# Reviewing an antibody Fv against an MqsA family antitoxin

The starting design is an antibody Fv set against a bacterial type II toxin-antitoxin system antitoxin of the MqsA family. Every structure and outcome here is computed, and none has been measured.

Target sequence: MTCGICGETTTDGHVTVTLERGRTVAVFRGVPAQVCPQCGEEWVDGEDAKRLDAALAKLVEAGVQVDVRDYAAAA

Starting design: VH: EVQLVESGGGLVKPGGSLKLSCAASGFTFSDSAMSWVRQSPEKRLEWVATITSKKGSTYYPDSVKGRFTISRDNAKNTLYLQMSSLRSDDTAIYYCTRLITQLRYFAYWGQGTILTVSS VL: DIVVTQSPKFMSTSAGDRVSITCKARQDIEDNLNWYQQKPGQSPKLLIYRASNRHTGVPDRFTGSGSGTDFTLTISSVQSEDVADYFCQQFYPPPATFGAGTKLELK

Computed backbone of the complex, before any changes:
């Protein structure tokens, strides 16, 4: 893809995504992402973004304060 | 809880300079891309600066390029916007925002600080 | 720059009504469209990201839909606390751009 910040062509990678909402901190390891070699920003595809959002919403609903997991391990 | 608190706004004459600050807490500041977004008196929202987390690269629209400089101090959890050659159409509320590039949105916005550029 | 055009500019409605606000992009932006709410005297708050995902704490009456060029924010039963300005925002491709806003008031 083209980086949404600097316009450079991205490369395939796997990244850690840390999301915070209210009192909840969720860390997802091994998320597929496009990585910009110029500015270093990471870009998650729409399908993975939906899965991450759904997982975070459940953690917030359950009152979880901190959760760390491997994203791809659930496949 | 995430908090962003802007300060440093005021009244400035055209051609003047001003530096805005944004104090951040409740998240790992050094891992976050940060932006400034301004809102005109007509309530039009405009992105004006981004600084990336990984390499500290900076980006600006043509409307402010060469006049505004975004910077960060990760040790102090503080974002800055240095503004120079100010014009009346720079009059706005300036918001500090946390940019969630991975998920593609501006998640958290401060309360804003007001810049008025007037003769 | 990708212009996003928001309509209507102003909406006066009654509590309990169903309302819709539209946002049109000049070109296909896939799902890269966000919605923000700004209540009087407050800063913008994220409602919907990537066209249809509610941000945490956003009531179920707020629904985002659409993809490509045509996007809609729907409030299924307007409450008094929903009096606000609403903005759509295109995030990709760069640079990020905002709609001109829709002011929602109650009769």
């Amino acid at each position: 893809m083209t980086c949404g910040i600097c316009g450079e062509t991205t490369t395939d990678g796997h990244v850690t995504v840390t999301l915070e909402r209210g009192r909840t901190v969720a860390v997802f390891r091994g998320v597929p992402a496009q990585v910009c070699p110029q500015c270093g920003e990471e870009w998650v595809d729409g399908e993975d973004a939906k899965r991450l959002d759904a997982a975070l919403a459940k953690l917030v609903e359950a009152g979880v304060q901190v959760d760390v997991r491997d994203y791809a391990a659930a496949a | 809880e995430v908090q962003l608190v802007e300060s440093g706004g005021g009244l400035v004459k055209p051609g003047g300079s001003l530096k805005l600050s944004c104090a951040a807490s409740g998240f790992t500041f050094s891992d976050s891309a940060m932006s400034w977004v301004r809102q005109s008196p007509e309530k039009r929202l405009e992105w004006v600066a981004t600084i990336t987390s990984k390499k500290g690269s900076t980006y600006y629209p043509d409307s402010v390029k060469g006049r505004f400089t975004i910077s960060r101090d990760n040790a102090k959890n503080t974002l800055y916007l240095q503004m120079s050659s100010l014009r009346s159409d720079d009059t706005a509320i300036y918001y500090c925002t946390r940019l969630i590039t991975q998920l593609r949105y501006f998640a958290y916005w401060g309360q804003g600080t007001i810049l008025t550029v007037s003769s | 720059d990708i212009v996003v055009t928001q309509s209507p500019k102003f909406m006066s409605t009654s509590a309990g009504d169903r309302v819709s606000i539209t946002c049109k992009a000049r070109q296909d932006i896939e799902d890269n469209l966000n919605w923000y709410q700004q209540k009087p005297g407050q800063s913008p708050k994220l409602l919907i990201y990537r066209a249809s995902n509610r941000h945490t704490g956003v009531p179920d009456r707020f629904t985002g839909s659409g993809s490509g060029t045509d996007f809609t924010l729907t409030i299924s039963s307007v409450q008094s606390e929903d009096v606000a300005d609403y903005f759509c925002q295109q995030f990709y491709p760069p640079p990020a751009t905002f709609g001109a806003g829709t002011k929602l008031e109650l009769k």

Binder residues are labelled HC (heavy chain) or LC (light chain) and numbered sequentially along each chain. Unlabelled residues are the target's.

CDR-H3 lies along the target's E41 to V44 stretch, while CDR-H2 covers P37 to E42. CDR-L3 meets the N-terminus and W43, and the CDR-L2 region reaches R21, V44 and D53. Each trial applies swaps to the baseline, the best design so far.

## 1. HC Y59F + HC R104M

HC Y59 rests against I5 and C6. HC R104 lies on W43 and hydrogen-bonds to the V44 backbone.

The pair is inferior by the score. HC F59 keeps its contacts and adds C39, while HC M104 holds W43 but loses the V44 bond. Methionine lacks arginine's side-chain donors, which may be the cost.

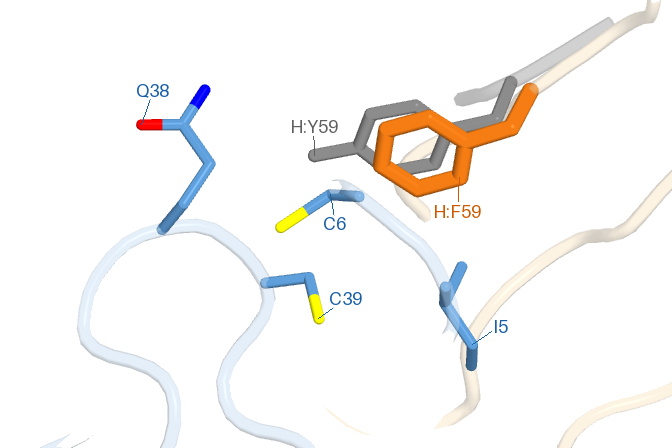
HC Y59F beside target I5, C6 and C39, with the old side chain gray, the new one orange and target residues blue. Only one of the repeated predictions is pictured each time, with dashes for its possible hydrogen bonds; the discussion ignores those that don't recur across predictions.

## 2. HC G26W + HC R98N + LC F91L + LC Y92M

Neither heavy-chain residue has a steady target contact. LC F91 touches W43, and LC Y92 covers M1, T2 and G4, bonding to the T2 backbone.

By the score this design is far superior, and all four swaps enter the baseline. LC L91 keeps W43, and LC M92 trades T2 for it. HC W26 only grazes E20, but nearby HC T28 gains hydrogen bonds to that glutamate. HC N98 stays out of contact. A better nonpolar fit around W43 and the new E20 bonds may both help, though no swap is isolated.

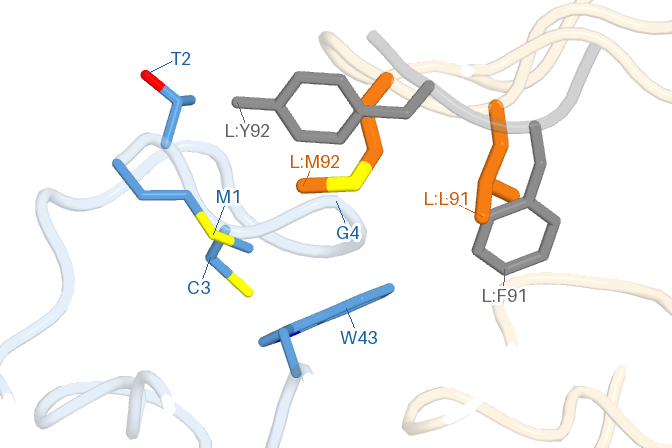
LC Y92M and LC F91L near target M1, T2, G4 and W43.

## 3. HC T52R + LC R50F

HC T52 sits against I5, C39 and E41, and LC R50 hydrogen-bonds to the V44 backbone.

The result is far inferior by the score. HC R52 forms a salt bridge with E41, but neighbouring HC S53 loses both of its bonds there. LC F50 lies across D45, G46 and A49 without bonding to V44. The new contacts apparently fail to repay the lost hydrogen bonds.

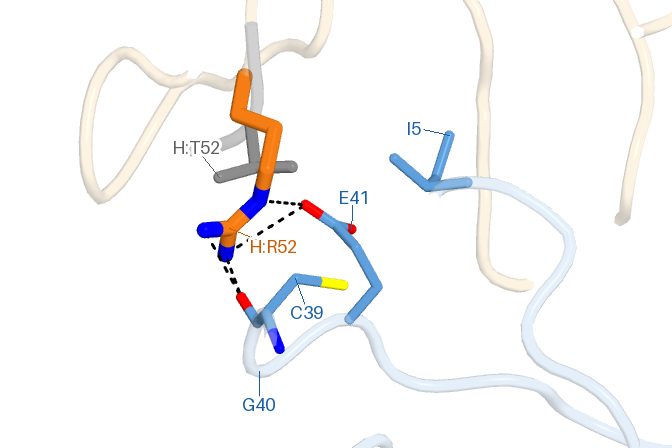
HC T52R with target I5, C39 and E41.

## 4. HC L99Q + LC N53D

HC L99, in CDR-H3, contacts I5. LC N53, in CDR-L2, touches the helical residue K50.

This variant scores as far inferior. LC D53 gains a salt bridge with K50, but HC Q99 merely brushes I5 and W43. A polar amide probably suits that hydrophobic spot less well than leucine.

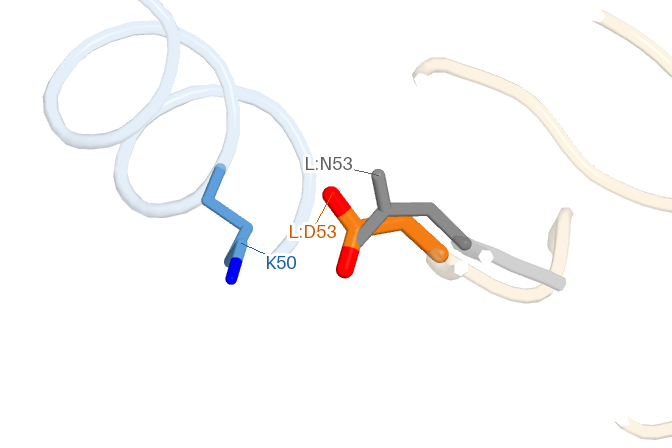
LC N53D next to target K50.

## 5. HC T101V + LC Y49G

HC T101 touches E41 and W43 and hydrogen-bonds to E41 and the E42 backbone. Framework residue LC Y49 leans on D53 and bonds to it.

The score marks these swaps as inferior. HC V101 keeps the packing but lacks a hydroxyl and makes neither bond, while LC G49 loses D53 altogether. Either loss could account for the decline.

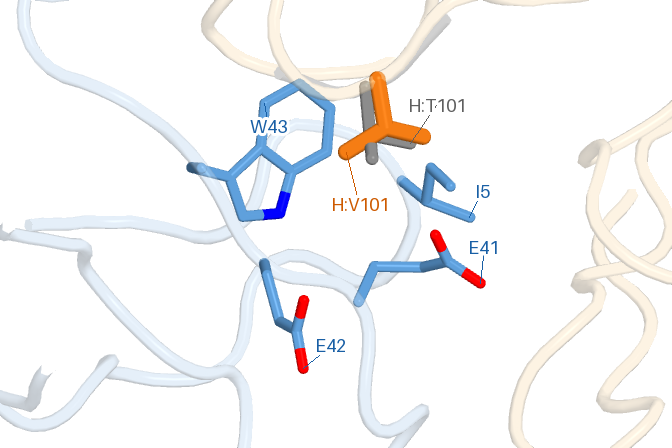
HC T101V among target I5, E41, E42 and W43.

## 6. HC Q102S + LC M92F

HC Q102 touches V17 and V44 and pairs backbone to backbone with E42. LC M92 contacts M1, G4 and W43.

The baseline stays, as the variant is far inferior by the score. HC S102 retains only V44, whereas LC F92 keeps its contacts and adds T2. The likelier cause is the short serine, which gives up V17 and the strand-like pairing.

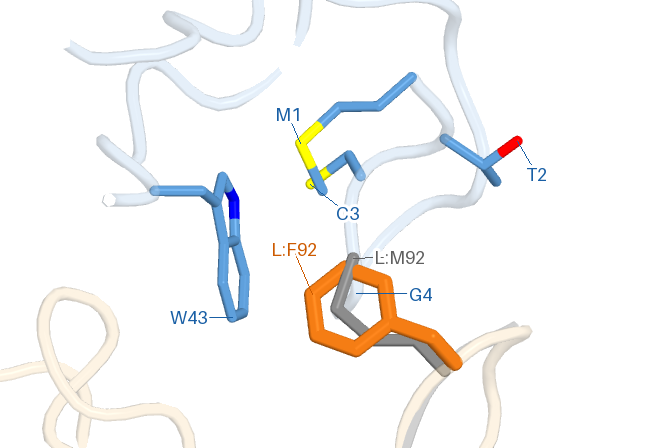
LC M92F with target M1, T2, G4 and W43.

## 7. HC S57H + HC I100V + HC T101L + LC Y49L

HC S57 skims Q38 and C39, and HC I100 skims L19. HC T101 bonds to E41 and E42, and LC Y49 to D53.

Together the swaps are inferior by the score. HC H57 settles against C39, and HC V100 changes little. Both leucines touch the target but make no hydrogen bonds, suggesting again that nonpolar contact is a poor substitute beside these acidic residues.

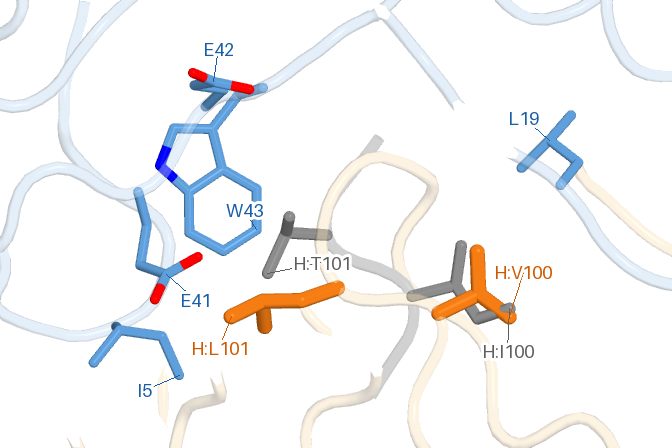
HC T101L and HC I100V near target I5, L19, E41 and W43.

## 8. HC L103P + LC T56V

HC L103 rests against L19 and A49, while LC T56 touches and hydrogen-bonds to R21.

By the score the pair is far inferior. The prediction settles on no reliable arrangement, so new contacts cannot be read. Proline may distort CDR-H3, and valine lacks threonine's hydroxyl.

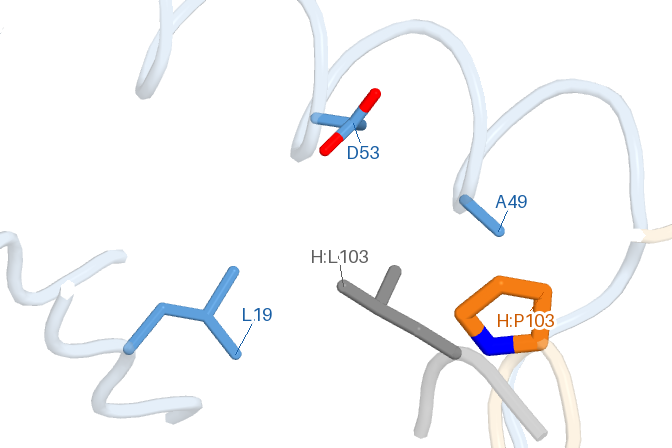
HC L103P near target L19, A49 and D53, with the variant laid onto the earlier design's pose.

## 9. HC R104Y + LC P95R

HC R104 contacts W43 and the V44 backbone. LC P95, in CDR-L3, has no lasting target contact.

This design also proves far inferior by the score, and its placement is too uncertain to interpret. Tyrosine may not reproduce arginine's bond to V44, and removing proline may loosen CDR-L3.

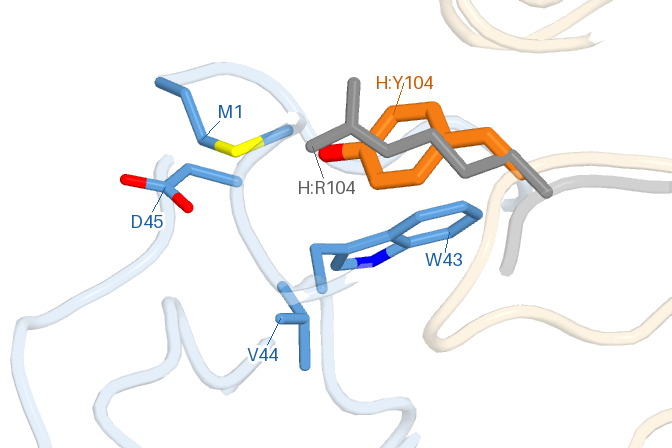
HC R104Y beside target W43, V44 and D45.

## 10. HC F27Y + HC S53N + HC T101N + LC Y49K

HC F27 grazes E20, and HC S53 bonds to E41 through both backbone and side chain. HC T101 bonds to E41 and E42, and LC Y49 to D53.

The combination is inferior by the score. HC Y27 gains contact with E20 and V25. Each asparagine keeps one bond to E41, but HC N101 misses the E42 backbone. LC K49 forms a salt bridge with D53 yet sits near the positive R21, and the bond from HC Y105 to R21 disappears, as does that from LC R50 to V44. Repulsion and lost bonds plausibly outweigh the gains.

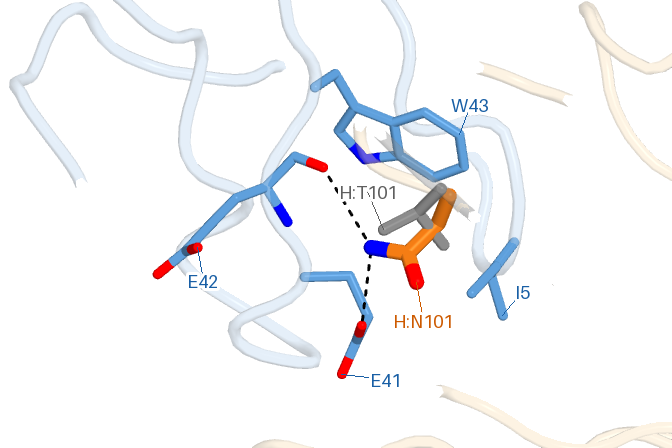
HC T101N with target I5, E41, E42 and W43.

## 11. HC T50A + HC S53P + HC S57D + LC N53R

HC T50 touches I5, HC S53 bonds to E41, and HC S57 skims Q38 and C39. LC N53 meets K50.

The score places this set as far inferior. LC R53 adds bonds to E47 and the G46 backbone, HC D57 remains peripheral, and HC A50 loses I5. HC P53 has no backbone NH to offer E41, and HC K54 and HC T101 also lose their bonds to it. That collapse around E41 is the likeliest explanation.

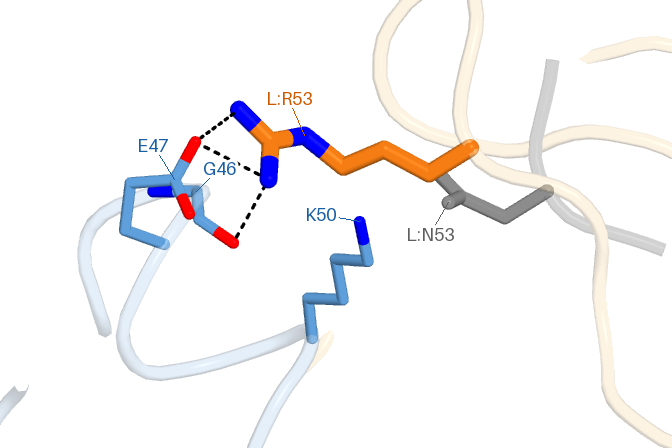
LC N53R near target G46, E47 and K50.

## 12. HC T28H + HC T101Y + HC L103Y + LC P94F

HC T28 bonds to E20, and HC T101 to E41 and E42. HC L103 touches L19 and A49, while LC P94 lies on G4, I5 and G7.

The outcome is far inferior by the score, with no dependable model of the complex. Four larger rings at already occupied positions may simply overcrowd the interface.

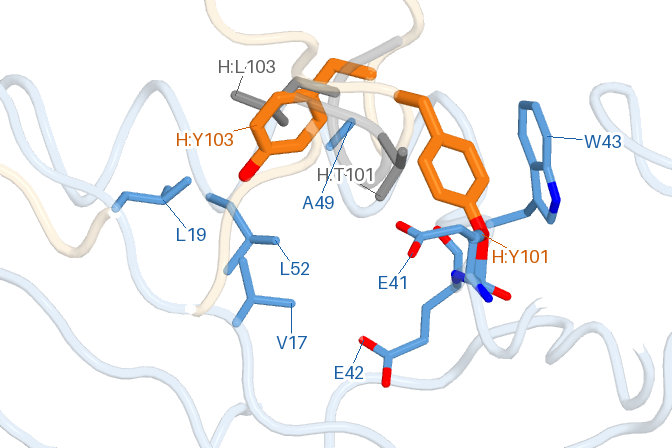
HC T101Y and HC L103Y among target L19, E41, W43 and A49.

## 13. HC L99E + LC L91P

These two leucines contact I5 and W43, respectively.

Replacing them gives a design far inferior by the score. HC E99 has no steady contact, LC P91 only brushes G4, and CDR-H3 loses links to L19, V44 and R21. The leucines may support that loop as well as covering hydrophobic target residues.

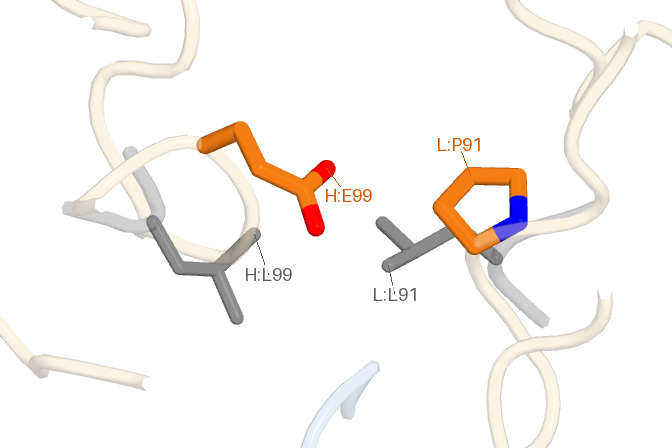
HC L99E and LC L91P, with the old binder laid onto the new pose and no target residue close enough to draw.

## 14. HC S53Y + HC Y108N

HC S53 makes two hydrogen bonds to E41. HC Y108 lightly touches E20, R21 and G22.

This pair is superior by the score, and both swaps join the baseline. HC Y53 keeps its backbone bond and exchanges the side-chain bond for packing against E41. HC N108 leaves the interface, while HC E1 and HC V2 reach G22 and E20. Those additions may help, but other contacts are lost and neither swap can be credited alone.

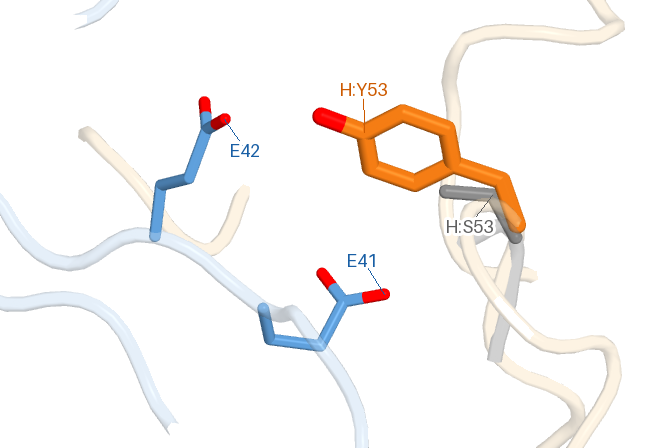
HC S53Y beside target E41 and E42.

## 15. HC K55R + LC L91W

HC K55 touches Q38 and C39 and bonds to the backbones of P37 and Q38. LC L91 contacts W43.

By the score, the variant is far inferior. HC R55 reproduces the lysine's contacts, and LC W91 keeps W43 while adding a bond to the G4 backbone. HC Y105 loses its bond to R21. The contacts do not explain so large a drop, though tryptophan's bulk is a suspect.

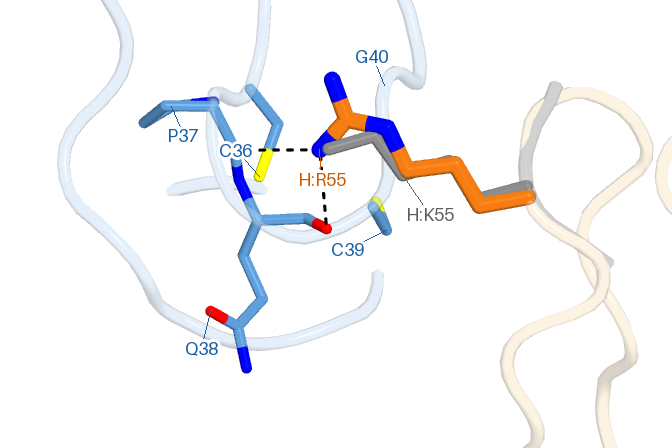
HC K55R with target P37, Q38 and C39.

## 16. LC R50K + LC L91V

LC R50 hydrogen-bonds to the V44 backbone, and LC L91 lies against W43.

The swaps turn out far inferior by the score. LC K50 touches G46 without bonding to V44, and LC V91 loses W43. Each keeps the old residue's general chemistry but appears to lack its reach.

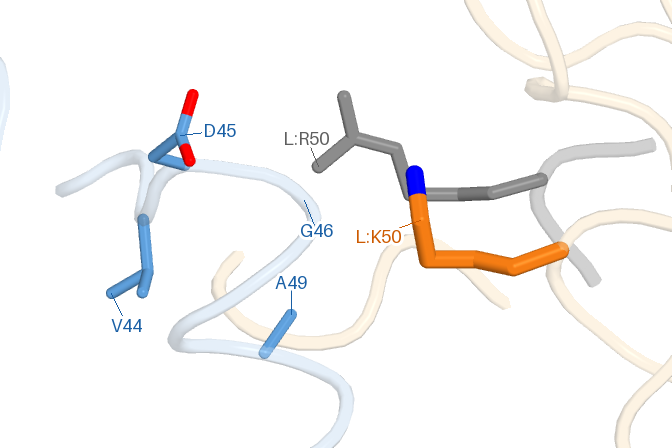
LC R50K near target V44, D45 and G46.

## What the predictions favor

The best design comes from trial 14 and carries HC G26W + HC R98N + HC S53Y + HC Y108N + LC F91L + LC Y92M. It is far superior to the start by the score, and its interface is predicted with confidence.

Final design: VH: EVQLVESGGGLVKPGGSLKLSCAASWFTFSDSAMSWVRQSPEKRLEWVATITYKKGSTYYPDSVKGRFTISRDNAKNTLYLQMSSLRSDDTAIYYCTNLITQLRYFANWGQGTILTVSS VL: DIVVTQSPKFMSTSAGDRVSITCKARQDIEDNLNWYQQKPGQSPKLLIYRASNRHTGVPDRFTGSGSGTDFTLTISSVQSEDVADYFCQQLMPPPATFGAGTKLELK

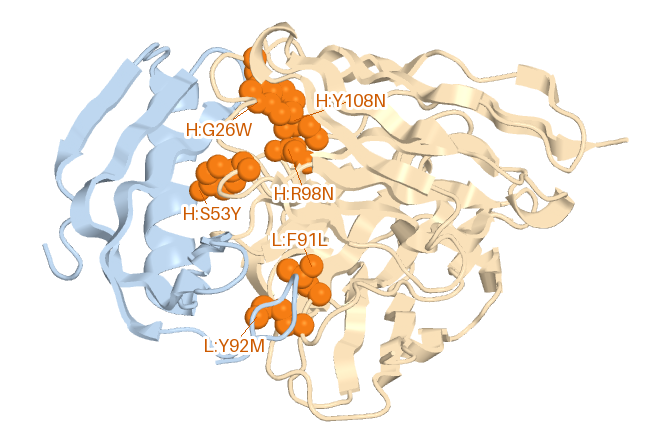
The whole final complex, with the target pale blue, the binder pale orange and side chains that differ from the start as orange spheres.

Every trial combines swaps, so single-position preferences are inferences. The predictions favor hydrogen bonds along the target's E41 to V44 strand edge. That means threonine at HC 101, glutamine at HC 102, a free backbone NH at HC 53, and arginines at HC 104 and LC 50 to reach the V44 backbone.

The hydrophobic surface appears to suit moderate, nonpolar side chains: LC L91 and LC M92 at W43, HC L99 near I5, and HC L103 at L19 and A49. Around the rim, the favored design bonds HC T28 to E20, HC K55 to the P37 and Q38 backbones, LC T56 to R21 and LC Y49 to D53.

The predictions argue against new prolines in contact loops, polar residues at HC 99, several bulky additions at once, and salt bridges gained at the expense of existing hydrogen bonds or hydrophobic contacts.